Reading a binding surface on MraZ, one substitution at a time

The target is the transcriptional regulator MraZ from bacteria, and the binder is an antibody Fv made of a heavy and a light variable domain. The structures here are computer models, and each verdict on binding comes from scoring those models, not from a laboratory measurement. Residue numbers simply count along each chain as shown, so they are not standard antibody numbering.

Target (MraZ): MEDNAFTGAYSYNLDEKGRLMLPARLRVALSDTRLVLTCAIESCLWVFPRAQWDRFSSQISARASLFHAPSRAVLRRLIAPAQEVELDRAWRLFIPPSLREYAALEKDCLILGLSHCLEIWDRARYRAYLAESEADFRAGTETLQDLCL

Starting design (heavy, then light): VH: EVQLQESGPSLVKPSQTLSLTCSVTGDSIAKGEYSWIRKFPGNKLEYMGYIDYDGETGYHPSLKSRISITRDTSKNQYYLQLNSVTTEDTATYYCASLRQGVWGAGTTVTVSS VL: DIVLTQSPATLSVTPGDSVSLSCRASQSVSFALHWYQQKSHESPRLLIKYISNRASGIPSRFSGSGSGTDFTLSINSVETEDFGMYFCQQESEETDTFGGGTKLEIK

In its modelled pose, the starting design sits on a strand-and-loop surface of MraZ rich in charged residues. Arg89 of the target is the hub: heavy Glu33 and light Asp96 form salt bridges with it, heavy Tyr47 hydrogen-bonds to it, heavy Tyr50 packs against it, and the backbone of light Ser92 bonds to it. Nearby, heavy Asp27 pairs with target Arg34 but lies close to the like-charged Glu84, and heavy Asp54 pairs with target Arg19. Heavy Arg99 reaches target Thr33, Glu86 and Leu87. On the light side, Phe31 packs on target Trp91, while Lys49 and Tyr50 meet Ser31.

Each candidate below changes the reference, meaning the best design so far. Try to guess each answer before reading on.

The first candidate carries heavy Y50K and heavy R99K. Tyr50 lies against target Arg89; Arg99 packs on Thr33 and Glu86 and hydrogen-bonds to the backbone of Leu87. Is binding to the target worse or better with this pair?

Worse, by prediction, so the starting design remains the reference. The model does not place either new lysine reliably, so there are no new contacts to read. A likely problem is Lys50, which would set a positive charge beside the positive Arg89 where an aromatic ring had been.

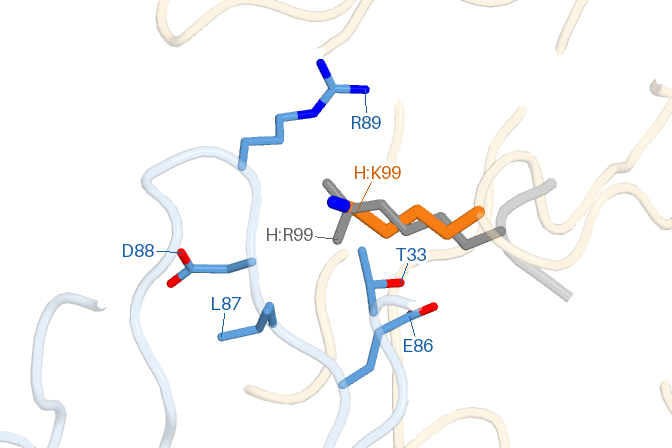
Close-up of heavy R99K, old side chain gray and new one orange, with target residues Thr33, Glu86, Leu87, Asp88 and Arg89 in blue. Each close-up shows one of several predicted models, with close polar atoms joined by dashes; some don't hold up in repeat predictions, and the text doesn't count them.

The next candidate has heavy K31R and light Y50D. Lys31 packs on target Glu84 and pairs backbone to backbone with Glu86; light Tyr50 packs on Ser31. How would you classify the effect on binding: increased, decreased or unchanged?

Decreased, according to the prediction, and the reference stays. Neither new side chain settles into a trustworthy position. K31R keeps the charge, so the loss of an aromatic surface at light 50 is perhaps the more suspect change, though the two are not separated.

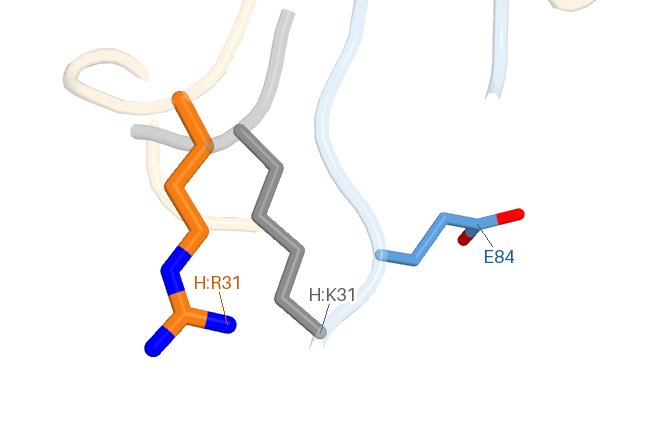
Close-up of heavy K31R, with target residue Glu84.

Now take heavy R99L with light E93Q. Arg99 has the contacts already described, with Thr33, Glu86 and Leu87, while light Glu93 only grazes target Arg89. In which direction does predicted binding move?

Downward: the computed binding deteriorates, and the reference is kept. The new contacts cannot be read with confidence. Leucine has neither the charge to suit Glu86 nor a polar group to bond with the Leu87 backbone, which probably counts against it.

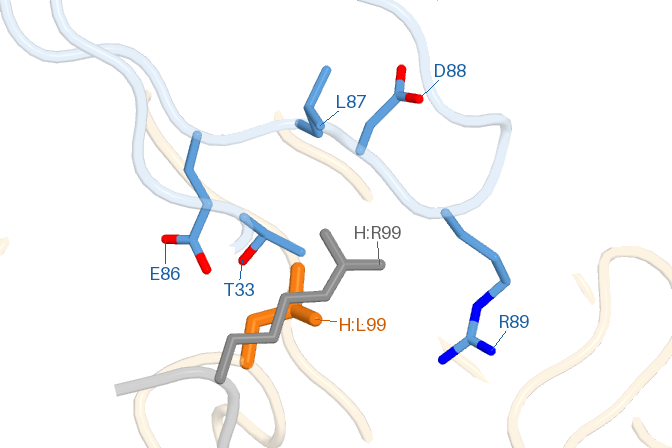
Close-up of heavy R99L, with target residues Thr33, Glu86, Leu87, Asp88 and Arg89.

Two light-chain substitutions come together here, E93Y and T95Y. Both original residues sit at the margin of target Arg89, in slight contact at most. Do two added tyrosines weaken or strengthen binding?

They weaken it, the prediction says, and the reference does not change. The modelled positions of both tyrosines are uncertain. One possible reason is that E93Y removes a negative charge from the neighborhood of a positive arginine.

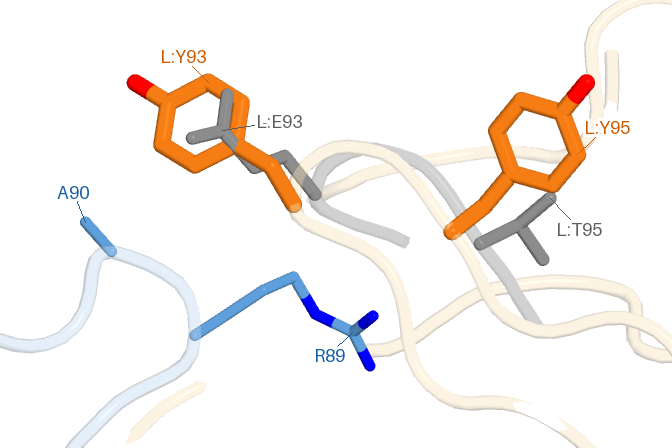
Close-up of light E93Y and light T95Y, with target residues Arg89 and Ala90.

This candidate pairs light A32V with light S92N. Ala32 has no lasting contact with the target; Ser92 bonds to Arg89 through its backbone. Would you expect the pair to help the binder engage MraZ?

Yes, it is predicted to help, and this design becomes the reference. Val32 just reaches Thr33, and Asn92 keeps the backbone bond to Arg89. Elsewhere, heavy Arg99 gains a salt bridge with Glu86 and light Phe31 packs on Leu30 and Ser31, while the backbone bonds from heavy Lys31 and Glu33 to Glu86 disappear. With gains and losses mixed, the contacts do not clearly explain the improvement.

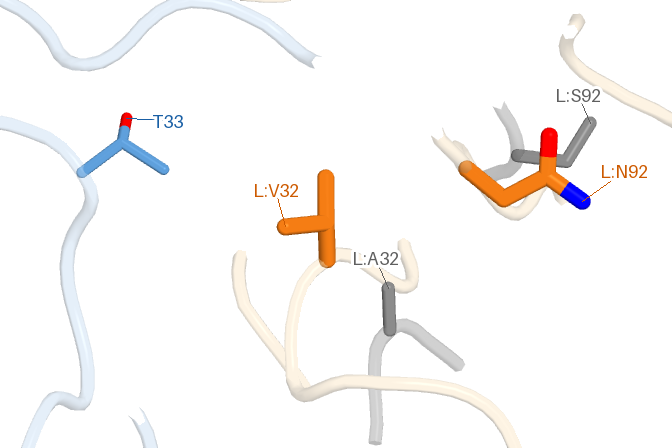
Close-up of light S92N and light A32V, with target residue Thr33.

On the new reference, consider heavy Y53H and heavy R99Q. Tyr53 packs on target Asp88 and hydrogen-bonds to it. Arg99 now has its salt bridge with Glu86 as well as its packing on Thr33 and Glu86 and its bond to the Leu87 backbone. Is binding worse or better?

Much worse, by prediction, and the reference holds. No dependable contacts can be assigned to the replacements. Glutamine is polar but uncharged, so it cannot replace the salt bridge to Glu86; how much Y53H adds to the damage is unknown.

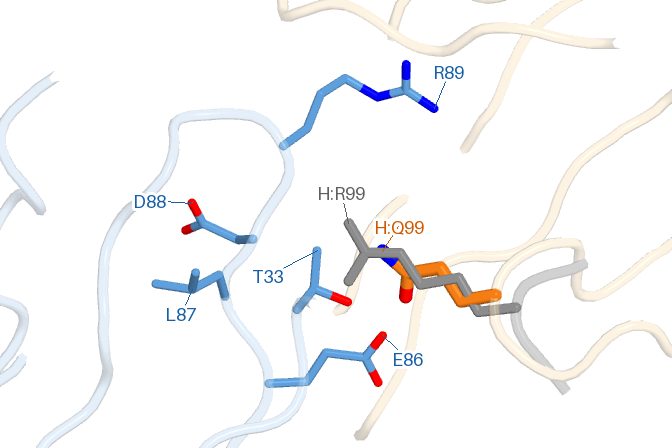
Close-up of heavy R99Q, with target residues Thr33, Glu86, Leu87, Asp88 and Arg89.

Next come heavy K31I and light Y50F. In the reference, Lys31 has no settled partner on the target, while light Tyr50 packs on Asp32 and hydrogen-bonds to Thr33. Is the effect on binding an increase, a decrease or no change?

A large increase is predicted, and this candidate is the new reference. Ile31 packs on Arg34 and Glu84, and Phe50 packs on Ser31. Heavy Glu33 regains its backbone bond to Glu86 and heavy Tyr53 shifts onto Phe94, though heavy Asp54 gives up salt bridges with Lys17 and Arg19. A nonpolar side chain at heavy 31 probably gains by burying itself against its neighbors, but the pair shares the credit.

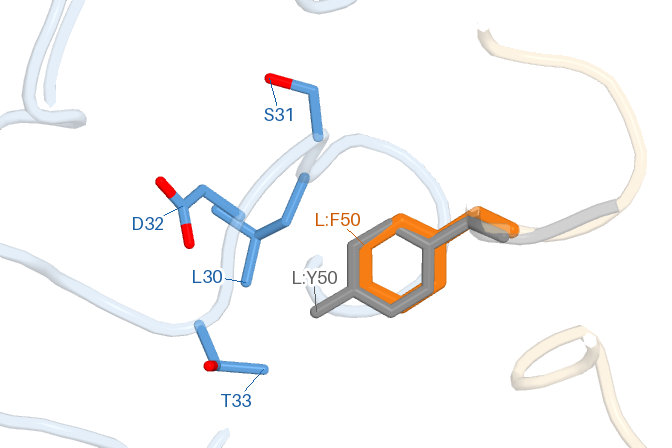
Close-up of light Y50F, with the old binder laid onto the new pose and target residues Leu30, Ser31, Asp32 and Thr33.

Heavy Y34F and light N92K are tried on that design. Heavy Tyr34 skims target Arg34; light Asn92 bonds to Arg89 through its backbone. Which way does predicted binding go?

Downward, so the reference stays. Phe34 sits much as the tyrosine did, but Lys92 loses its hold on the target. Heavy Tyr53 regains Asp88 and heavy Asp54 regains Lys17, evidently without making up the difference. Lysine's positive charge is likely a poor match for a spot beside Arg89.

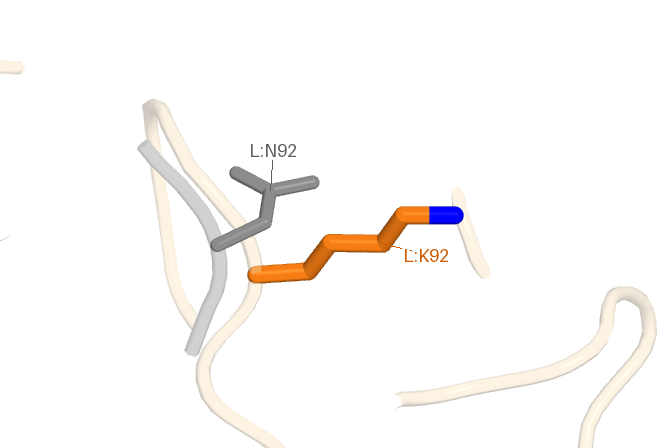
Close-up of light N92K, with no target residue near enough to be drawn.

Three substitutions arrive at once: heavy Y50R, heavy R99I and light D96K. Tyr50 packs on target Arg89, and Asp96 forms a salt bridge with it. Arg99 pairs with Glu86 and bonds to the Leu87 backbone, but also lies near the like-charged Arg89. Do these changes weaken or strengthen binding?

They weaken it severely in the prediction, and the reference is retained. The new side chains are not placed with confidence. Charge offers a plausible reason: two positive residues are introduced around Arg89, one of them in place of its acidic partner.

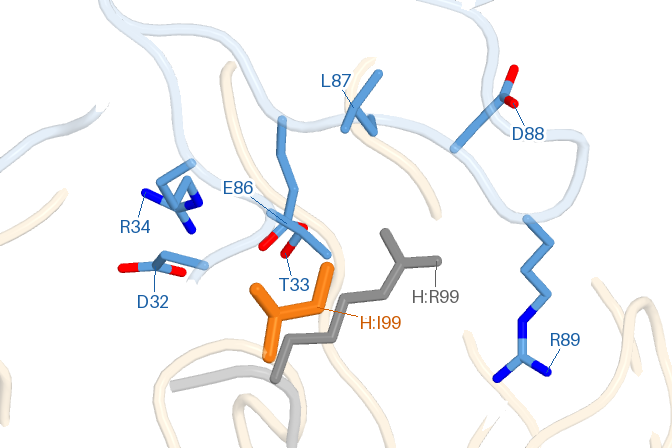
Close-up of heavy R99I, with the variant laid onto the earlier design's pose and target residues Asp32, Thr33, Arg34, Glu86, Leu87, Asp88 and Arg89.

Heavy Q100Y and light N92D form the following pair. Gln100 lightly brushes target Arg34, and Asn92 still offers its backbone bond to Arg89. Should this help the binder engage the target?

No, it is expected to hinder engagement badly, and the reference remains. Locally little looks wrong: Tyr100 packs on Arg34, and Asp92 keeps the backbone bond. But heavy Ile31 loses Arg34 and Glu84, and heavy Arg99 loses its salt bridge with Glu86. The bulkier tyrosine may disturb its surroundings, though the contacts cannot say which substitution is at fault.

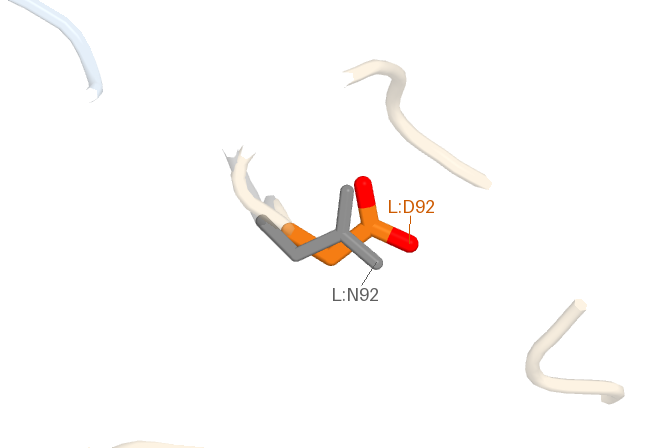
Close-up of light N92D, with no target residue near enough to be drawn.

Tryptophan enters on both chains, as heavy E33W and light E93W. Heavy Glu33 has a salt bridge with target Arg89 and a backbone bond to Glu86; light Glu93 packs on Arg89 and Ala90. Is binding better or worse?

Worse, as predicted, and the reference is unchanged. Trp33 keeps the backbone bond and packs on Glu86 and Arg89, while Trp93 packs on Ala90 alone. The likely cost is electrostatic, since tryptophan has no negative charge to offer Arg89.

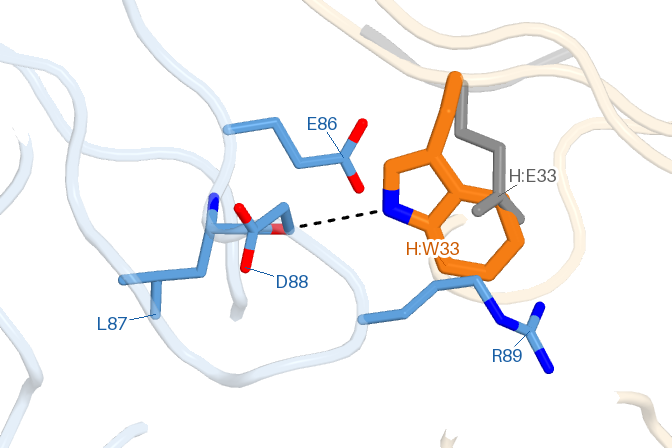
Close-up of heavy E33W, with target residues Glu86, Leu87, Asp88 and Arg89.

Consider heavy Y34D with light D96W. Tyr34 makes only marginal contact with target Arg34, whereas Asp96 holds a salt bridge with Arg89. Would you call the effect on binding increased, decreased or unchanged?

Sharply decreased, in the prediction, and the reference stands. The model leaves both new residues poorly defined. D96W removes a charge partner of Arg89, a probable contributor, but the part played by Y34D cannot be isolated.

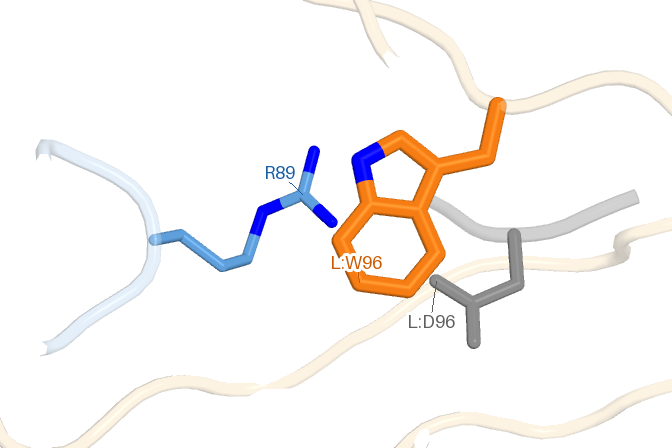
Close-up of light D96W, with target residue Arg89.

The pair here is heavy R99H and light K49S. Arg99 packs on and pairs with Glu86 and bonds to the Leu87 backbone; Lys49 hydrogen-bonds to the backbone of target Ser31. What direction does binding take?

Downward again, by prediction, with no change of reference. His99 still packs on Glu86 and hydrogen-bonds to it but no longer reaches the Leu87 backbone, and Ser49 is left with a faint touch on Ser31. Both replacements are shorter, which probably explains the lost reach.

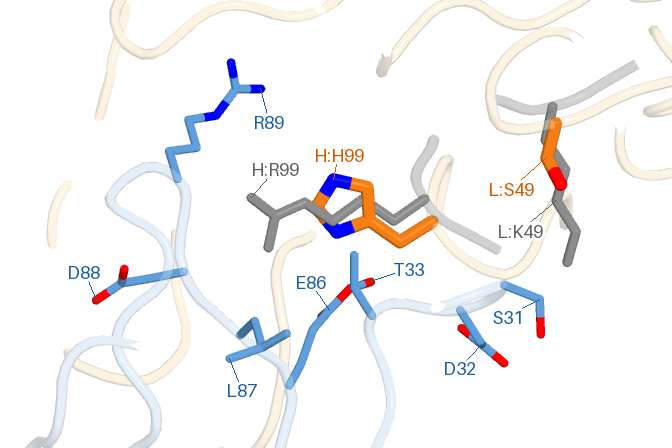
Close-up of heavy R99H and light K49S, with target residues Ser31, Asp32, Thr33, Glu86, Leu87, Asp88 and Arg89.

Another triple combines heavy A30T, heavy R99K and light E91S. Ala30 has no steady target contact. Arg99 pairs with Glu86 but crowds the like-charged Arg89, and light Glu91 packs on Arg89. Does the triple weaken or strengthen binding?

It strengthens binding, the prediction says, and becomes the reference. Lys99 still packs on Glu86 and bonds to the Leu87 backbone, while Ser91 hydrogen-bonds to Arg89. Thr30 remains without a steady contact. Relief of the crowding between Arg99 and Arg89 may help. R99K also appeared in the first candidate, which fared worse beside Y50K, so its value seems to depend on its company.

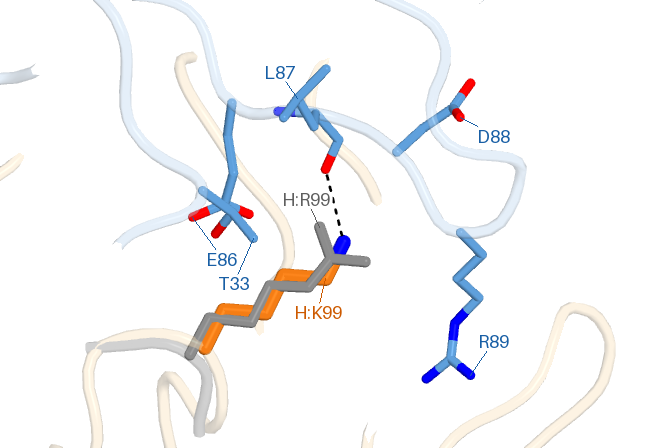
Close-up of heavy R99K, with target residues Thr33, Glu86, Leu87, Asp88 and Arg89.

Small changes follow: heavy G32A and light I51V. Gly32 barely meets target Arg34 and Glu86, and Ile51 has no steady contact. Would you expect them to help?

No, they are predicted to hinder engagement, so the reference stays. Ala32 does pack on Glu86, but neighboring heavy Ile31 loses Arg34, Glu84 and Val85. The extra bulk at 32 may push that neighbor out of place; Val51 remains out of contact.

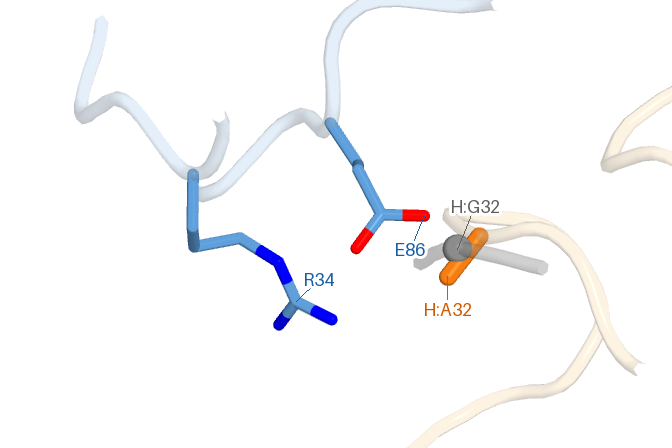
Close-up of heavy G32A, with target residues Arg34 and Glu86.

Heavy S28T and light R54L both lie at the fringe. Ser28 has no steady contact, and Arg54 just brushes target Met1. Is binding better or worse?

Neither: it is predicted to stay about the same, and the reference is kept. Thr28 gains nothing steady and Leu54 loses the slight touch on Met1. With so little contact at stake, a flat result is unsurprising.

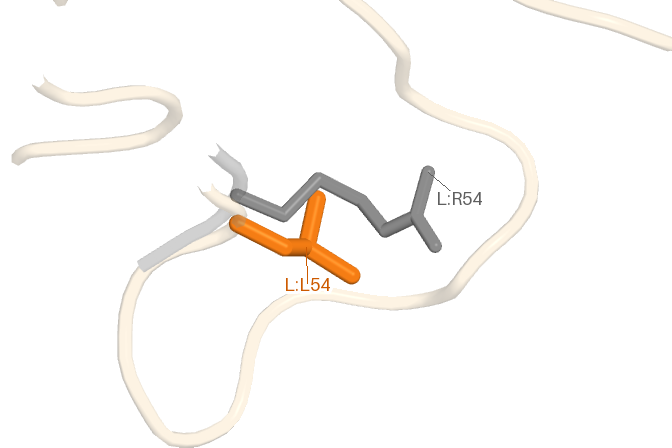
Close-up of light R54L, with no target residue near enough to be drawn.

Three heavy-chain substitutions are combined: I31V, Y50W and Y53L. Ile31 packs on target Arg34, Glu84 and Val85, Tyr50 on Arg89, and Tyr53 on Phe94. Is the effect an increase, a decrease or no change?

A decrease, by prediction, and the reference is unchanged. Yet all three replacements keep their packing partners, and Val31 even adds a backbone pairing with Glu86. The contact picture therefore does not explain the loss. Less nonpolar surface at 31 and a missing aromatic ring at 53 are possible causes.

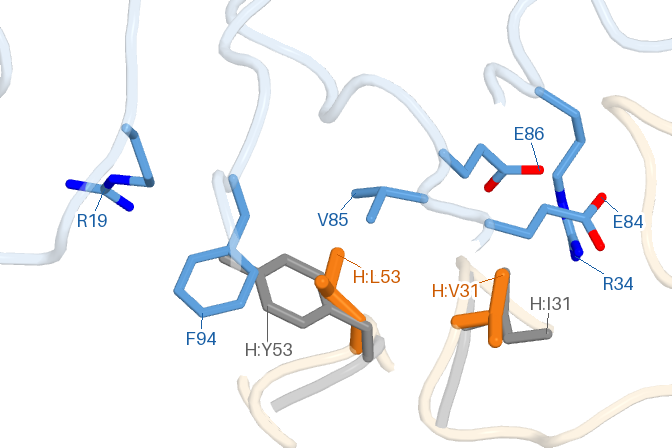
Close-up of heavy I31V and heavy Y53L, with target residues Arg19, Arg34, Glu84, Val85, Glu86 and Phe94.

The overall best is thus the design that gained heavy A30T, R99K and light E91S on top of heavy K31I, light Y50F, light A32V and light S92N. It is predicted to bind far better than the starting design, and its modelled interface is confident. Whether it binds in reality is unknown.

Best design (heavy, then light): VH: EVQLQESGPSLVKPSQTLSLTCSVTGDSITIGEYSWIRKFPGNKLEYMGYIDYDGETGYHPSLKSRISITRDTSKNQYYLQLNSVTTEDTATYYCASLKQGVWGAGTTVTVSS VL: DIVLTQSPATLSVTPGDSVSLSCRASQSVSFVLHWYQQKSHESPRLLIKFISNRASGIPSRFSGSGSGTDFTLSINSVETEDFGMYFCQQSNEETDTFGGGTKLEIK

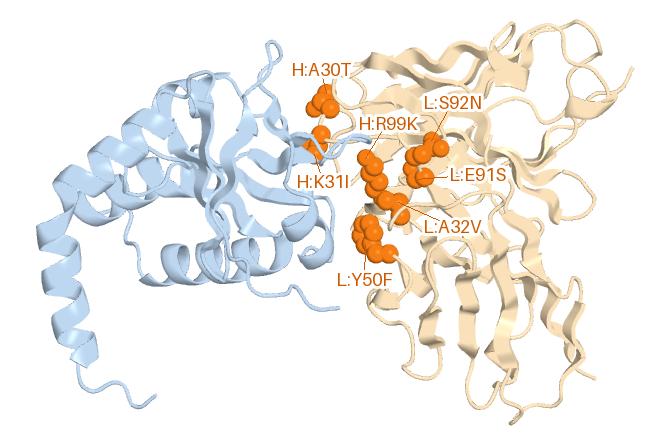
The whole final complex, with the target pale blue, the binder pale orange and the side chains that differ from the start shown as orange spheres.

What, then, does this surface of MraZ want from a binder? Above all, the predictions favor surrounding target Arg89 with acidic, polar and aromatic groups. Heavy Glu33 and light Asp96 supply negative charge, heavy Tyr47 and light Ser91 supply hydrogen bonds, heavy Tyr50 supplies a ring, and light Asn92 contributes through its backbone. Candidates that put lysine or arginine at heavy 50, or lysine at light 92 or 96, all fare worse, as do those that put tryptophan at heavy 33 or light 96. Each carried other substitutions too, so these are warnings, not proofs.

Beside this hub, heavy 31 appears to want a nonpolar side chain, with isoleucine the best seen, against target Arg34, Glu84 and Val85. Light 50 favors phenylalanine, while aspartate there appears in a losing pair. Heavy 99 seems to need a long, positively charged side chain that suits Glu86 and reaches the Leu87 backbone. Lysine serves in the best design, but leucine, glutamine, isoleucine and histidine all appear in losing candidates. Heavy Tyr53 and light Lys49 also look worth keeping, on thinner evidence.

The predictions advise against adding positive charge near Arg89, removing its acidic partners, or adding bulk beside heavy Ile31. They also show that preserved contacts do not guarantee a better design, and that a substitution should be judged together with the changes that accompany it.